# Reading a nanobody interface with a ribbon-helix-helix antitoxin

The target is a ribbon-helix-helix domain protein from an FCB group bacterium, the antitoxin component of a toxin-antitoxin system. The sequence used may be one domain of it.

Target sequence: MNKQMKYLVEGITKDIIAYLMEDNRCDLSTALKEFYNSETFAKLSDESTGLYIESSAYVYEMLKGELKFGEI

Starting nanobody (VHH): QVQLQESGGGLVQPGGSLRLSCAASGLTGDIVEWSWYRQAPGKERELVATTVPVLGLTQYADSVKGRFTISRDNAKNTVSLQMNSLKPEDTAVYYCNLLLLESGRLDDYWGQGTQVTVSS

Predicted complex (target, then binder):
Amino acid sequence: MNKQMKYLVEGITKDIIAYLMEDNRCDLSTALKEFYNSETFAKLSDESTGLYIESSAYVYEMLKGELKFGEI
Amino acid sequence: QVQLQESGGGLVQPGGSLRLSCAASGLTGDIVEWSWYRQAPGKERELVATTVPVLGLTQYADSVKGRFTISRDNAKNTVSLQMNSLKPEDTAVYYCNLLLLESGRLDDYWGQGTQVTVSS
């Protein structure tokens, strides 16, 4: 991961962690585990997907979609 | 094999200070989060402080804000907890916790704990 991509990924990650903590009322460690172990994060950190260029809001909608599996 | 070694605990008078340290060895991935937890006899383990260096995030339990400071030394893979204005209520075993990102998984590692006793 080059330096510019790392910067963009970290910025999006910080935003998503804050969103998760607010929306799920969970602590920092819980939010980190949820996001870092998600398929959305795997795609975000994969240079070939280009996801790191998108907005934090866009990536967060992807994460919420991923986590919704099993919703009634 | 990932190992965490805490040090710096001991007996101190109310109002005193202690500095705890935790050194990590055998790392097989990237450090994502350092945390300090504590557990007093007969009580549940509670979060004291957390730092996420890569994201520039730091959080403290309300009971320690303004008195405790978490810090790290990247070159030594060490986290410290500076504890000032200690109170009898701070008496507990203090545990170091590390979240390590290895091969796409974020996993916990824990130290053995160090006793802090604040005598009245």
């Amino acid at each position: 991961m080059n330096k510019q991509m790392k910067y963009l990924v970290e910025g999006i990650t910080k935003d998503i962690i804050a969103y998760l903590m607010e929306d799920n009322r969970c602590d920092l460690s819980t939010a980190l585990k949820e996001f870092y172990n998600s398929e959305t994060f795997a795609k975000l950190s994969d240079e070939s997907t280009g996801l790191y260029i998108e907005s934090s809001a866009y990536v967060y909608e992807m994460l919420k979609g991923e986590l919704k599996f099993g919703e009634i | 094999q990932v190992q965490l070694q805490e040090s710096g605990g001991g007996l101190v008078q109310p109002g005193g200070s202690l500095r705890l340290s935790c050194a990590a060895s055998g790392l097989t991935g990237d450090i994502v989060e350092w945390s300090w937890y504590r557990q007093a006899p007969g009580k549940e383990r509670e979060l004291v402080a957390t730092t996420v260096p890569v994201l520039g995030l730091t959080q403290y339990a309300d009971s320690v804000k303004g008195r405790f400071t978490i810090s790290r030394d990247n070159a030594k893979n060490t986290v410290s907890l500076q504890m000032n204005s200690l109170k009898p209520e701070d008496t507990a075993v203090y545990y170091c916790n590390l979240l390590l990102l290895e091969s796409g998984r974020l996993d916990d590692y824990w130290g053995q704990g160090t006793q802090v006793t604040v005598s009245s």

The site is helical. In the starting model, the binder's CDR2 loop meets target Glu10, Thr13, Lys14, Leu28 and Leu32, CDR1 meets Ser29, Leu32 and Tyr36, and CDR3 meets Leu32, Lys33, Tyr36 and Asn37. Numbering is sequential along each chain and follows no antibody scheme.

All structures and binding effects here come from calculation, with no laboratory measurement. Every change is made in the binder, and each variant is compared with the parent sequence, meaning the best design so far.

## Contacts across the three loops

What follows when CDR2 receives p.Leu55Trp and p.Gln59Glu?

Prediction: The modelled interface deteriorates. Leu55 lies against target Glu10 and Thr13, whereas the bulkier Trp55 gives up Glu10 and spreads over Thr13, Lys14, Ile17 and Leu32. Glu59 loses the faint contact of Gln59 with target Met21 and Leu28. Binder Thr50 and Leu57 also lose packing, so the large ring may disturb its neighbours, although either change could be responsible.

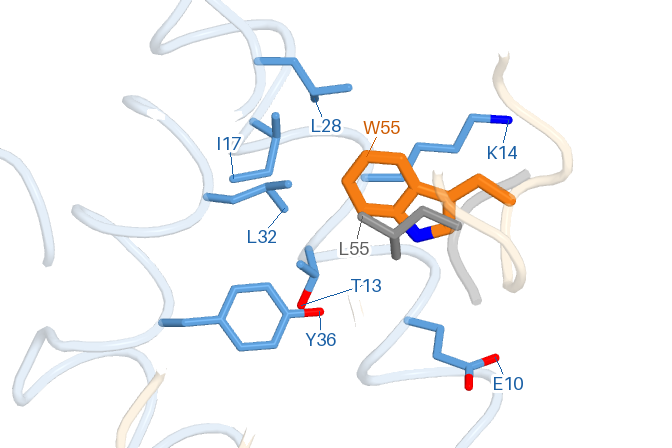
The p.Leu55Trp change near target Glu10, Thr13, Lys14, Ile17 and Leu32, with the old side chain gray, the new one orange and target residues blue. Dashes in these pictures mark polar contacts in a single prediction; a bond that most other predictions lack is treated as absent in the text.

How does p.Leu101Val in CDR3 fare?

Prediction: This variant is far inferior by the score. Leu101 rests on target Tyr36, but with valine the binder cannot be placed reliably. The shorter side chain, branched next to the backbone, probably fails to reach the aromatic ring.

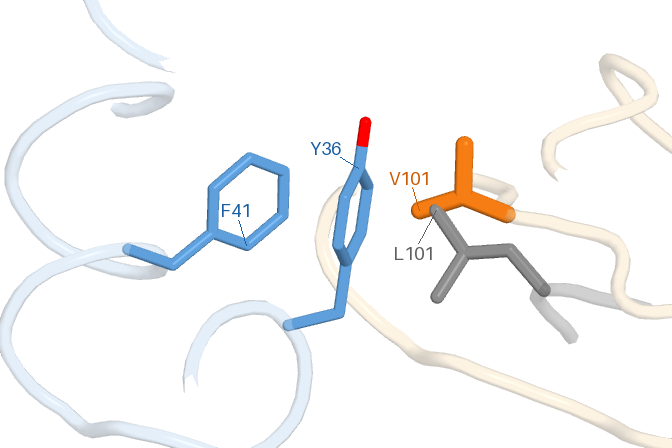
The p.Leu101Val change beside target Tyr36 and Phe41.

What does p.Glu33Gln do in CDR1?

Prediction: It is predicted to strengthen binding, and the variant becomes the parent sequence. Gln33 packs against target Ser29 and Leu32 as Glu33 does, but lacks its hydrogen bond to Ser29. The contacts do not explain the gain. Possibly a neutral amide costs less than a carboxylate to bury beside a leucine.

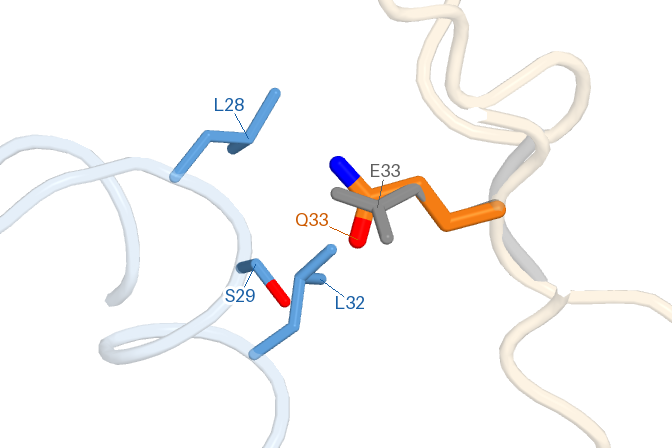
The p.Glu33Gln change with target Leu28, Ser29 and Leu32.

What is the effect of p.Thr50Met in CDR2?

Prediction: The variant is predicted to bind more weakly. Thr50 only grazes target Leu28, while Met50 packs against it. Binder Val52 and Leu101 gain contacts too, but Gln33 leaves target Ser29, Leu55 leaves Glu10, and Leu99 leaves Leu32. The longer side chain seems to shift the fit at a net cost.

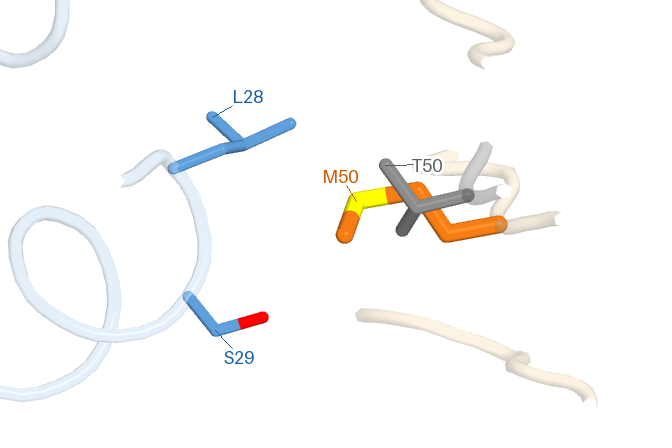
The p.Thr50Met change near target Leu28 and Ser29.

How do p.Gln33Asn in CDR1 and p.Leu55Glu in CDR2 perform together?

Prediction: The modelled interface deteriorates sharply. No dependable binding arrangement emerges to replace the packing of Gln33 on target Ser29 and Leu32, and of Leu55 on Glu10, Thr13 and Lys14. Asparagine may be too short, and Glu55 may repel target Glu10, but the two effects cannot be separated.

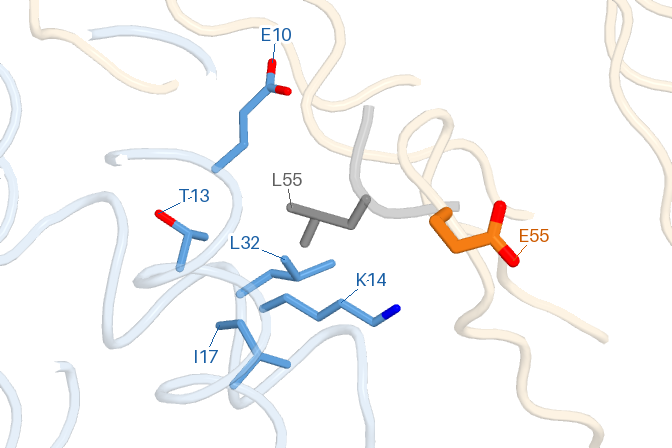
The p.Leu55Glu change among target Glu10, Thr13, Lys14 and Ile17.

What happens when p.Leu55Lys and p.Leu57Ile in CDR2 join p.Leu101Met and p.Asp108Tyr in CDR3?

Prediction: The combination is predicted to weaken binding greatly. In the parent sequence, Leu55 and Leu57 both touch target Lys14, Leu101 touches Tyr36, and Asp108 forms a salt bridge with Lys33. The variant has no trustworthy placement. Tyrosine cannot supply that salt bridge, and Lys55 could repel Lys14, though neither suspect is tested alone.

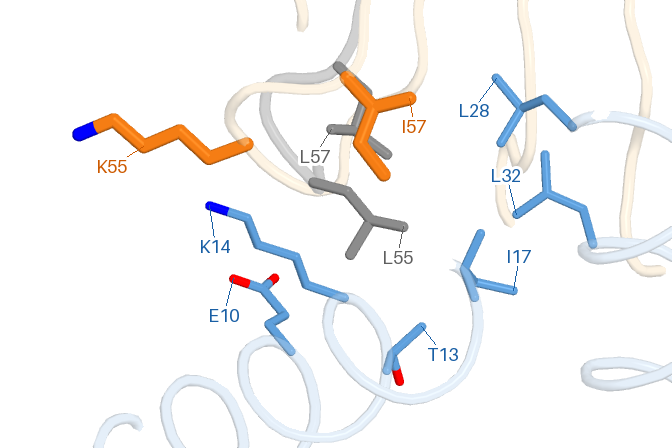
The p.Leu55Lys and p.Leu57Ile changes near target Glu10, Thr13, Lys14 and Leu28.

How does a variant with p.Gln33Glu, p.Pro53Val, p.Arg105Lys and p.Asp108Glu, spanning all three loops, compare?

Prediction: It is inferior by the score. Glu33 regains its hydrogen bond to target Ser29, and Glu108 keeps the salt bridge to Lys33. Neither proline nor valine at 53 makes lasting contact, while Lys105 only brushes target Asn37, against which Arg105 packs. Restoring the charge at 33 undoes an earlier gain and plausibly contributes.

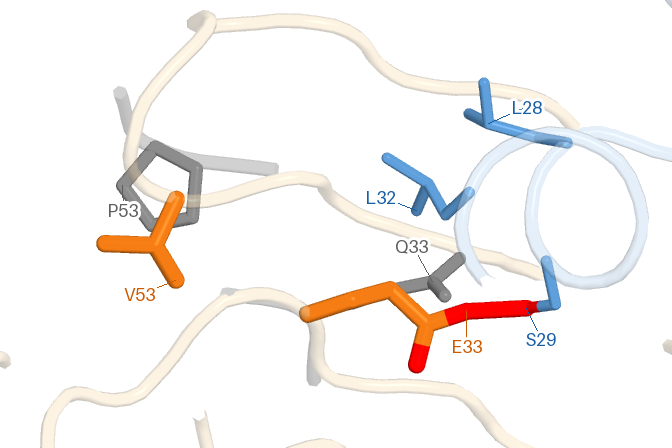
The p.Gln33Glu and p.Pro53Val changes with target Leu28, Ser29 and Leu32.

## CDR2 and target Glu10, Lys14 and Leu28

What comes of p.Val54Arg?

Prediction: The modelled interface improves, and this variant takes over as the parent sequence. Val54 simply packs against target Glu10, whereas Arg54 forms a salt bridge with it. A long, positive side chain probably suits this acidic spot better than a small hydrocarbon does.

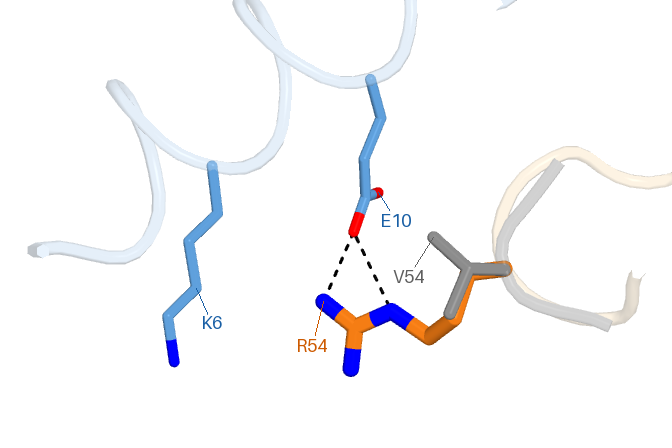
The p.Val54Arg change with target Lys6 and Glu10.

And what comes of p.Leu57Lys?

Prediction: Weaker binding is predicted. Leu57 lies along target Lys14, but Lys57 contacts Leu28 instead. A positive charge is likely a poor match for either neighbour, since one is also positive and the other is hydrophobic.

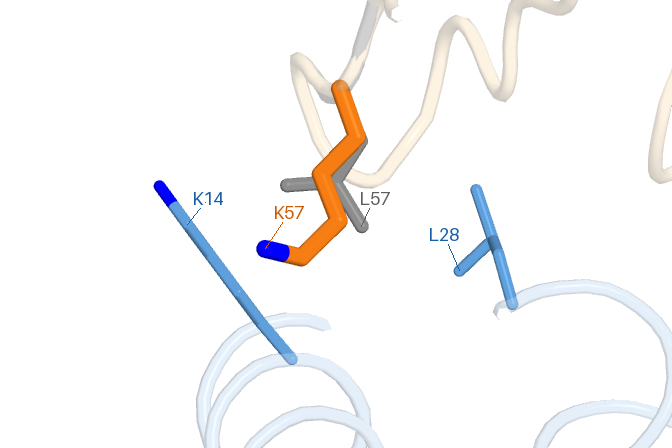
The p.Leu57Lys change with target Lys14 and Leu28.

How does the binder respond to p.Val52Ile with p.Arg54Lys?

Prediction: It is predicted to bind far more weakly. Ile52 adds target Leu32 to the Leu28 contact that valine makes. Lys54 keeps the positive charge, yet scarcely reaches Glu10 and forms no salt bridge. That loss may matter, but this pair alone cannot show which change does the damage.

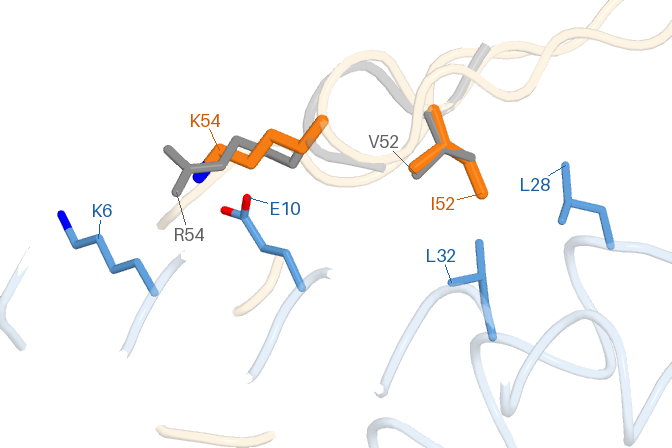
The p.Val52Ile and p.Arg54Lys changes with target Lys6, Glu10, Leu28 and Leu32.

## CDR3 and the hydrophobic contacts of CDR1 and CDR2

What do p.Leu101Met and p.Leu106Val do together in CDR3?

Prediction: The score is essentially unchanged, so the parent sequence stays. Met101 keeps the contact with target Tyr36, consistent with a need for reach here. Val106 loses the packing of Leu106 on Leu32 and Lys33, but retains Tyr36 and the backbone hydrogen bond to Asn37. Binder Arg54 also loses its salt bridge, with no evident net penalty.

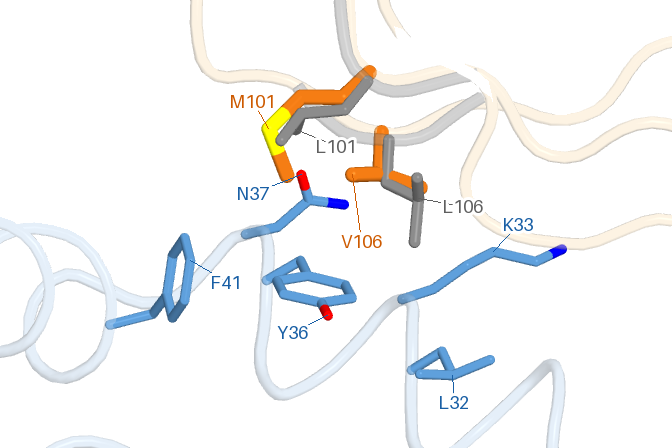
The p.Leu106Val and p.Leu101Met changes beside target Leu32, Lys33, Tyr36, Asn37 and Phe41.

What results from p.Leu57Ile in CDR2 plus p.Asp108Glu in CDR3?

Prediction: This variant is superior by the score, and both changes enter the parent sequence. Position 57 trades target Lys14 for Leu28, as with lysine, but now offers Leu28 a hydrophobic partner. Glu108 maintains the salt bridge to Lys33 with a longer arm. Either change, or both, could supply the gain.

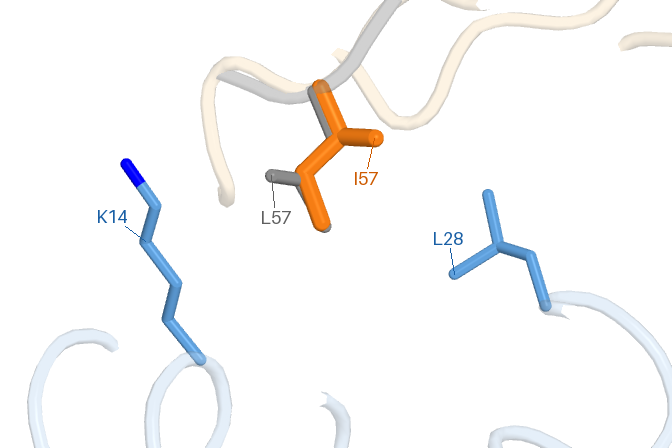
The p.Leu57Ile change with target Lys14 and Leu28.

What does p.Leu106Val do alone?

Prediction: The modelled interface holds level, and the change is not kept. Valine again gives up target Leu32 and Lys33 while preserving the Tyr36 contact and the hydrogen bond to Asn37. Because that bond uses the backbone, it can plausibly survive a smaller side chain.

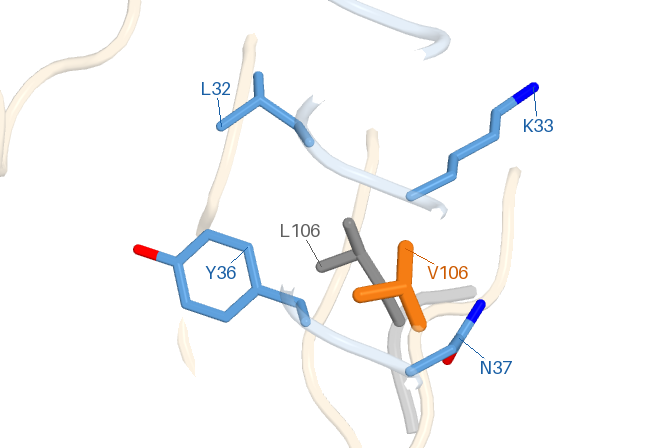
The p.Leu106Val change with target Leu32, Lys33, Tyr36 and Asn37.

What does p.Val52Ile do alone in CDR2?

Prediction: It is predicted to weaken binding severely. Ile52 touches target Leu32 as well as Leu28, so lost contacts do not explain the result. The extra carbon may crowd a snug space. This change could also account for much of the earlier decline with p.Arg54Lys.

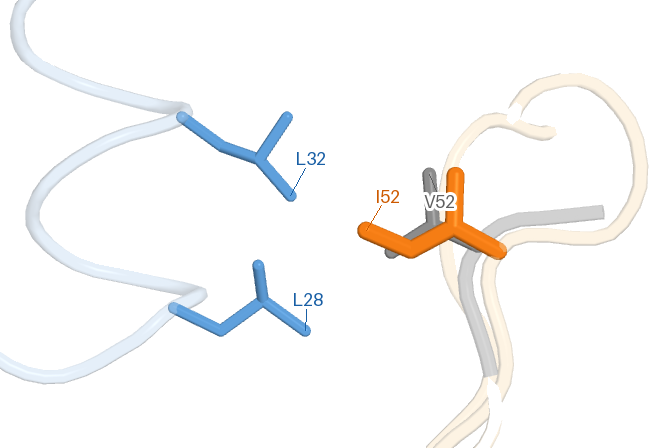
The p.Val52Ile change against target Leu28 and Leu32.

How do p.Val32Ile, p.Thr50Ser, p.Leu101Phe and p.Leu106Val perform across the three loops?

Prediction: The variant is predicted to bind more tightly, and all four changes carry forward. Ile32 keeps valine's contacts with target Leu32 and Tyr36, and Ser50, like threonine, only skims Leu28. Phe101 extends beyond Tyr36 to Phe41. Val106 drops Leu32 but packs against Lys33, Tyr36 and Asn37, with its backbone hydrogen bond intact. Binder Val52, Ile57 and Gln59 also gain contacts. The aromatic cluster is an appealing explanation, but no variant isolates it.

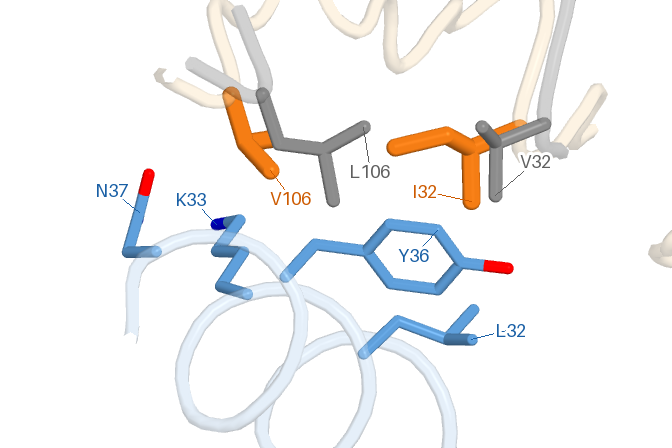
The p.Leu106Val and p.Val32Ile changes with target Leu32, Lys33, Tyr36 and Asn37.

## Around target Lys14 and Lys33

What is the outcome of p.Leu55Gln in CDR2 with p.Glu108Asp in CDR3?

Prediction: Predicted binding is about the same, and neither change is adopted. Gln55 preserves leucine's packing on target Thr13 and Lys14 and its backbone hydrogen bond to Lys14. It also replaces the packing on Glu10 with a hydrogen bond to that residue's backbone. Asp108 still pairs with Lys33, suggesting that charge matters more than length there.

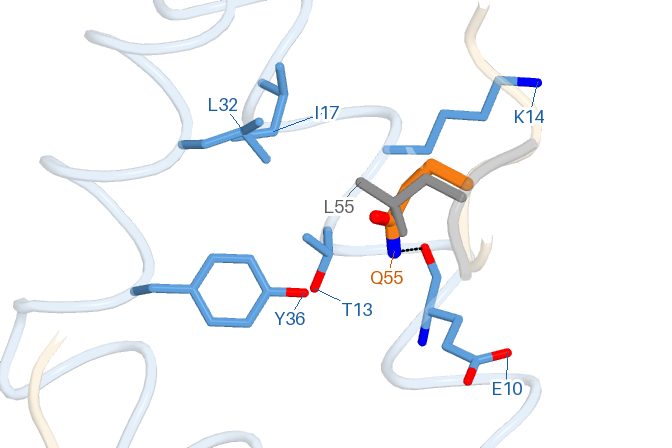
The p.Leu55Gln change among target Glu10, Thr13, Lys14 and Ile17.

How does p.Leu99Phe in CDR3 compare?

Prediction: The two designs score alike, so leucine remains. Phe99 keeps the contact with target Lys33 and adds Ser29, while binder Gln33 loses its own packing on Ser29. One contact appears to replace the other.

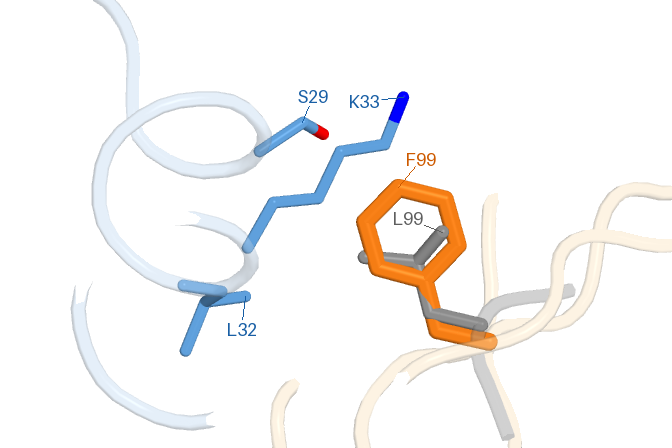
The p.Leu99Phe change near target Ser29, Leu32 and Lys33.

What happens with p.Ile57Leu in CDR2?

Prediction: The modelled interface is comparable, and the parent sequence stands. Ile57 now spans target Lys14 and Leu28, whereas Leu57 touches only Lys14, and binder Leu55 loses its backbone hydrogen bond to Lys14. Either hydrophobic isomer seems adequate in this setting.

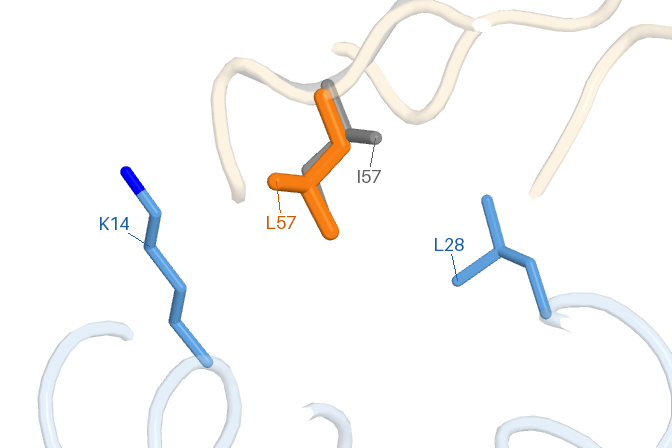
The p.Ile57Leu change with target Lys14 and Leu28.

## The interface as a whole

The best design carries p.Val32Ile, p.Glu33Gln, p.Thr50Ser, p.Val54Arg, p.Leu57Ile, p.Leu101Phe, p.Leu106Val and p.Asp108Glu. It is far superior to the start by the score, and its interface is modelled with confidence.

Final sequence: QVQLQESGGGLVQPGGSLRLSCAASGLTGDIIQWSWYRQAPGKERELVASTVPRLGITQYADSVKGRFTISRDNAKNTVSLQMNSLKPEDTAVYYCNLLLFESGRVDEYWGQGTQVTVSS

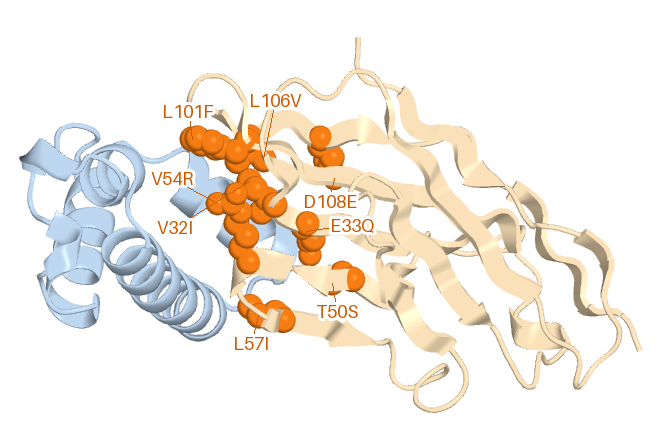
The final complex, with the target pale blue, the binder pale orange and side chains that differ from the start as orange spheres.

The predictions favor a well-fitted hydrophobic centre. Binder Val52 covers target Leu28 and Leu32, Ile32 covers Leu32 and Tyr36, and Phe101 reaches Tyr36 and Phe41. Leucine or valine at 106 packs on Tyr36 while its backbone bonds to Asn37, and leucine or phenylalanine at 99 lies along Lys33. Leucine or isoleucine suits 57, beside target Lys14.

Among polar contacts, they favor neutral glutamine at 33, which hydrogen-bonds to target Ser29 in the final model, and either acid at 108 opposite Lys33. Position 55 accepts leucine or glutamine. Arginine is preferred to valine at 54, although the final model shows it near the like-charged target Lys6 and without the Glu10 salt bridge, so its role is uncertain.

The clearest choices to avoid are isoleucine at 52 and valine at 101, followed by methionine at 50 and lysine at 57. Tryptophan or a charge at 55 and tyrosine at 108 are also suspect, though they appear only alongside other changes. In these models, the target rewards the right size and charge at each position more reliably than it rewards added contacts.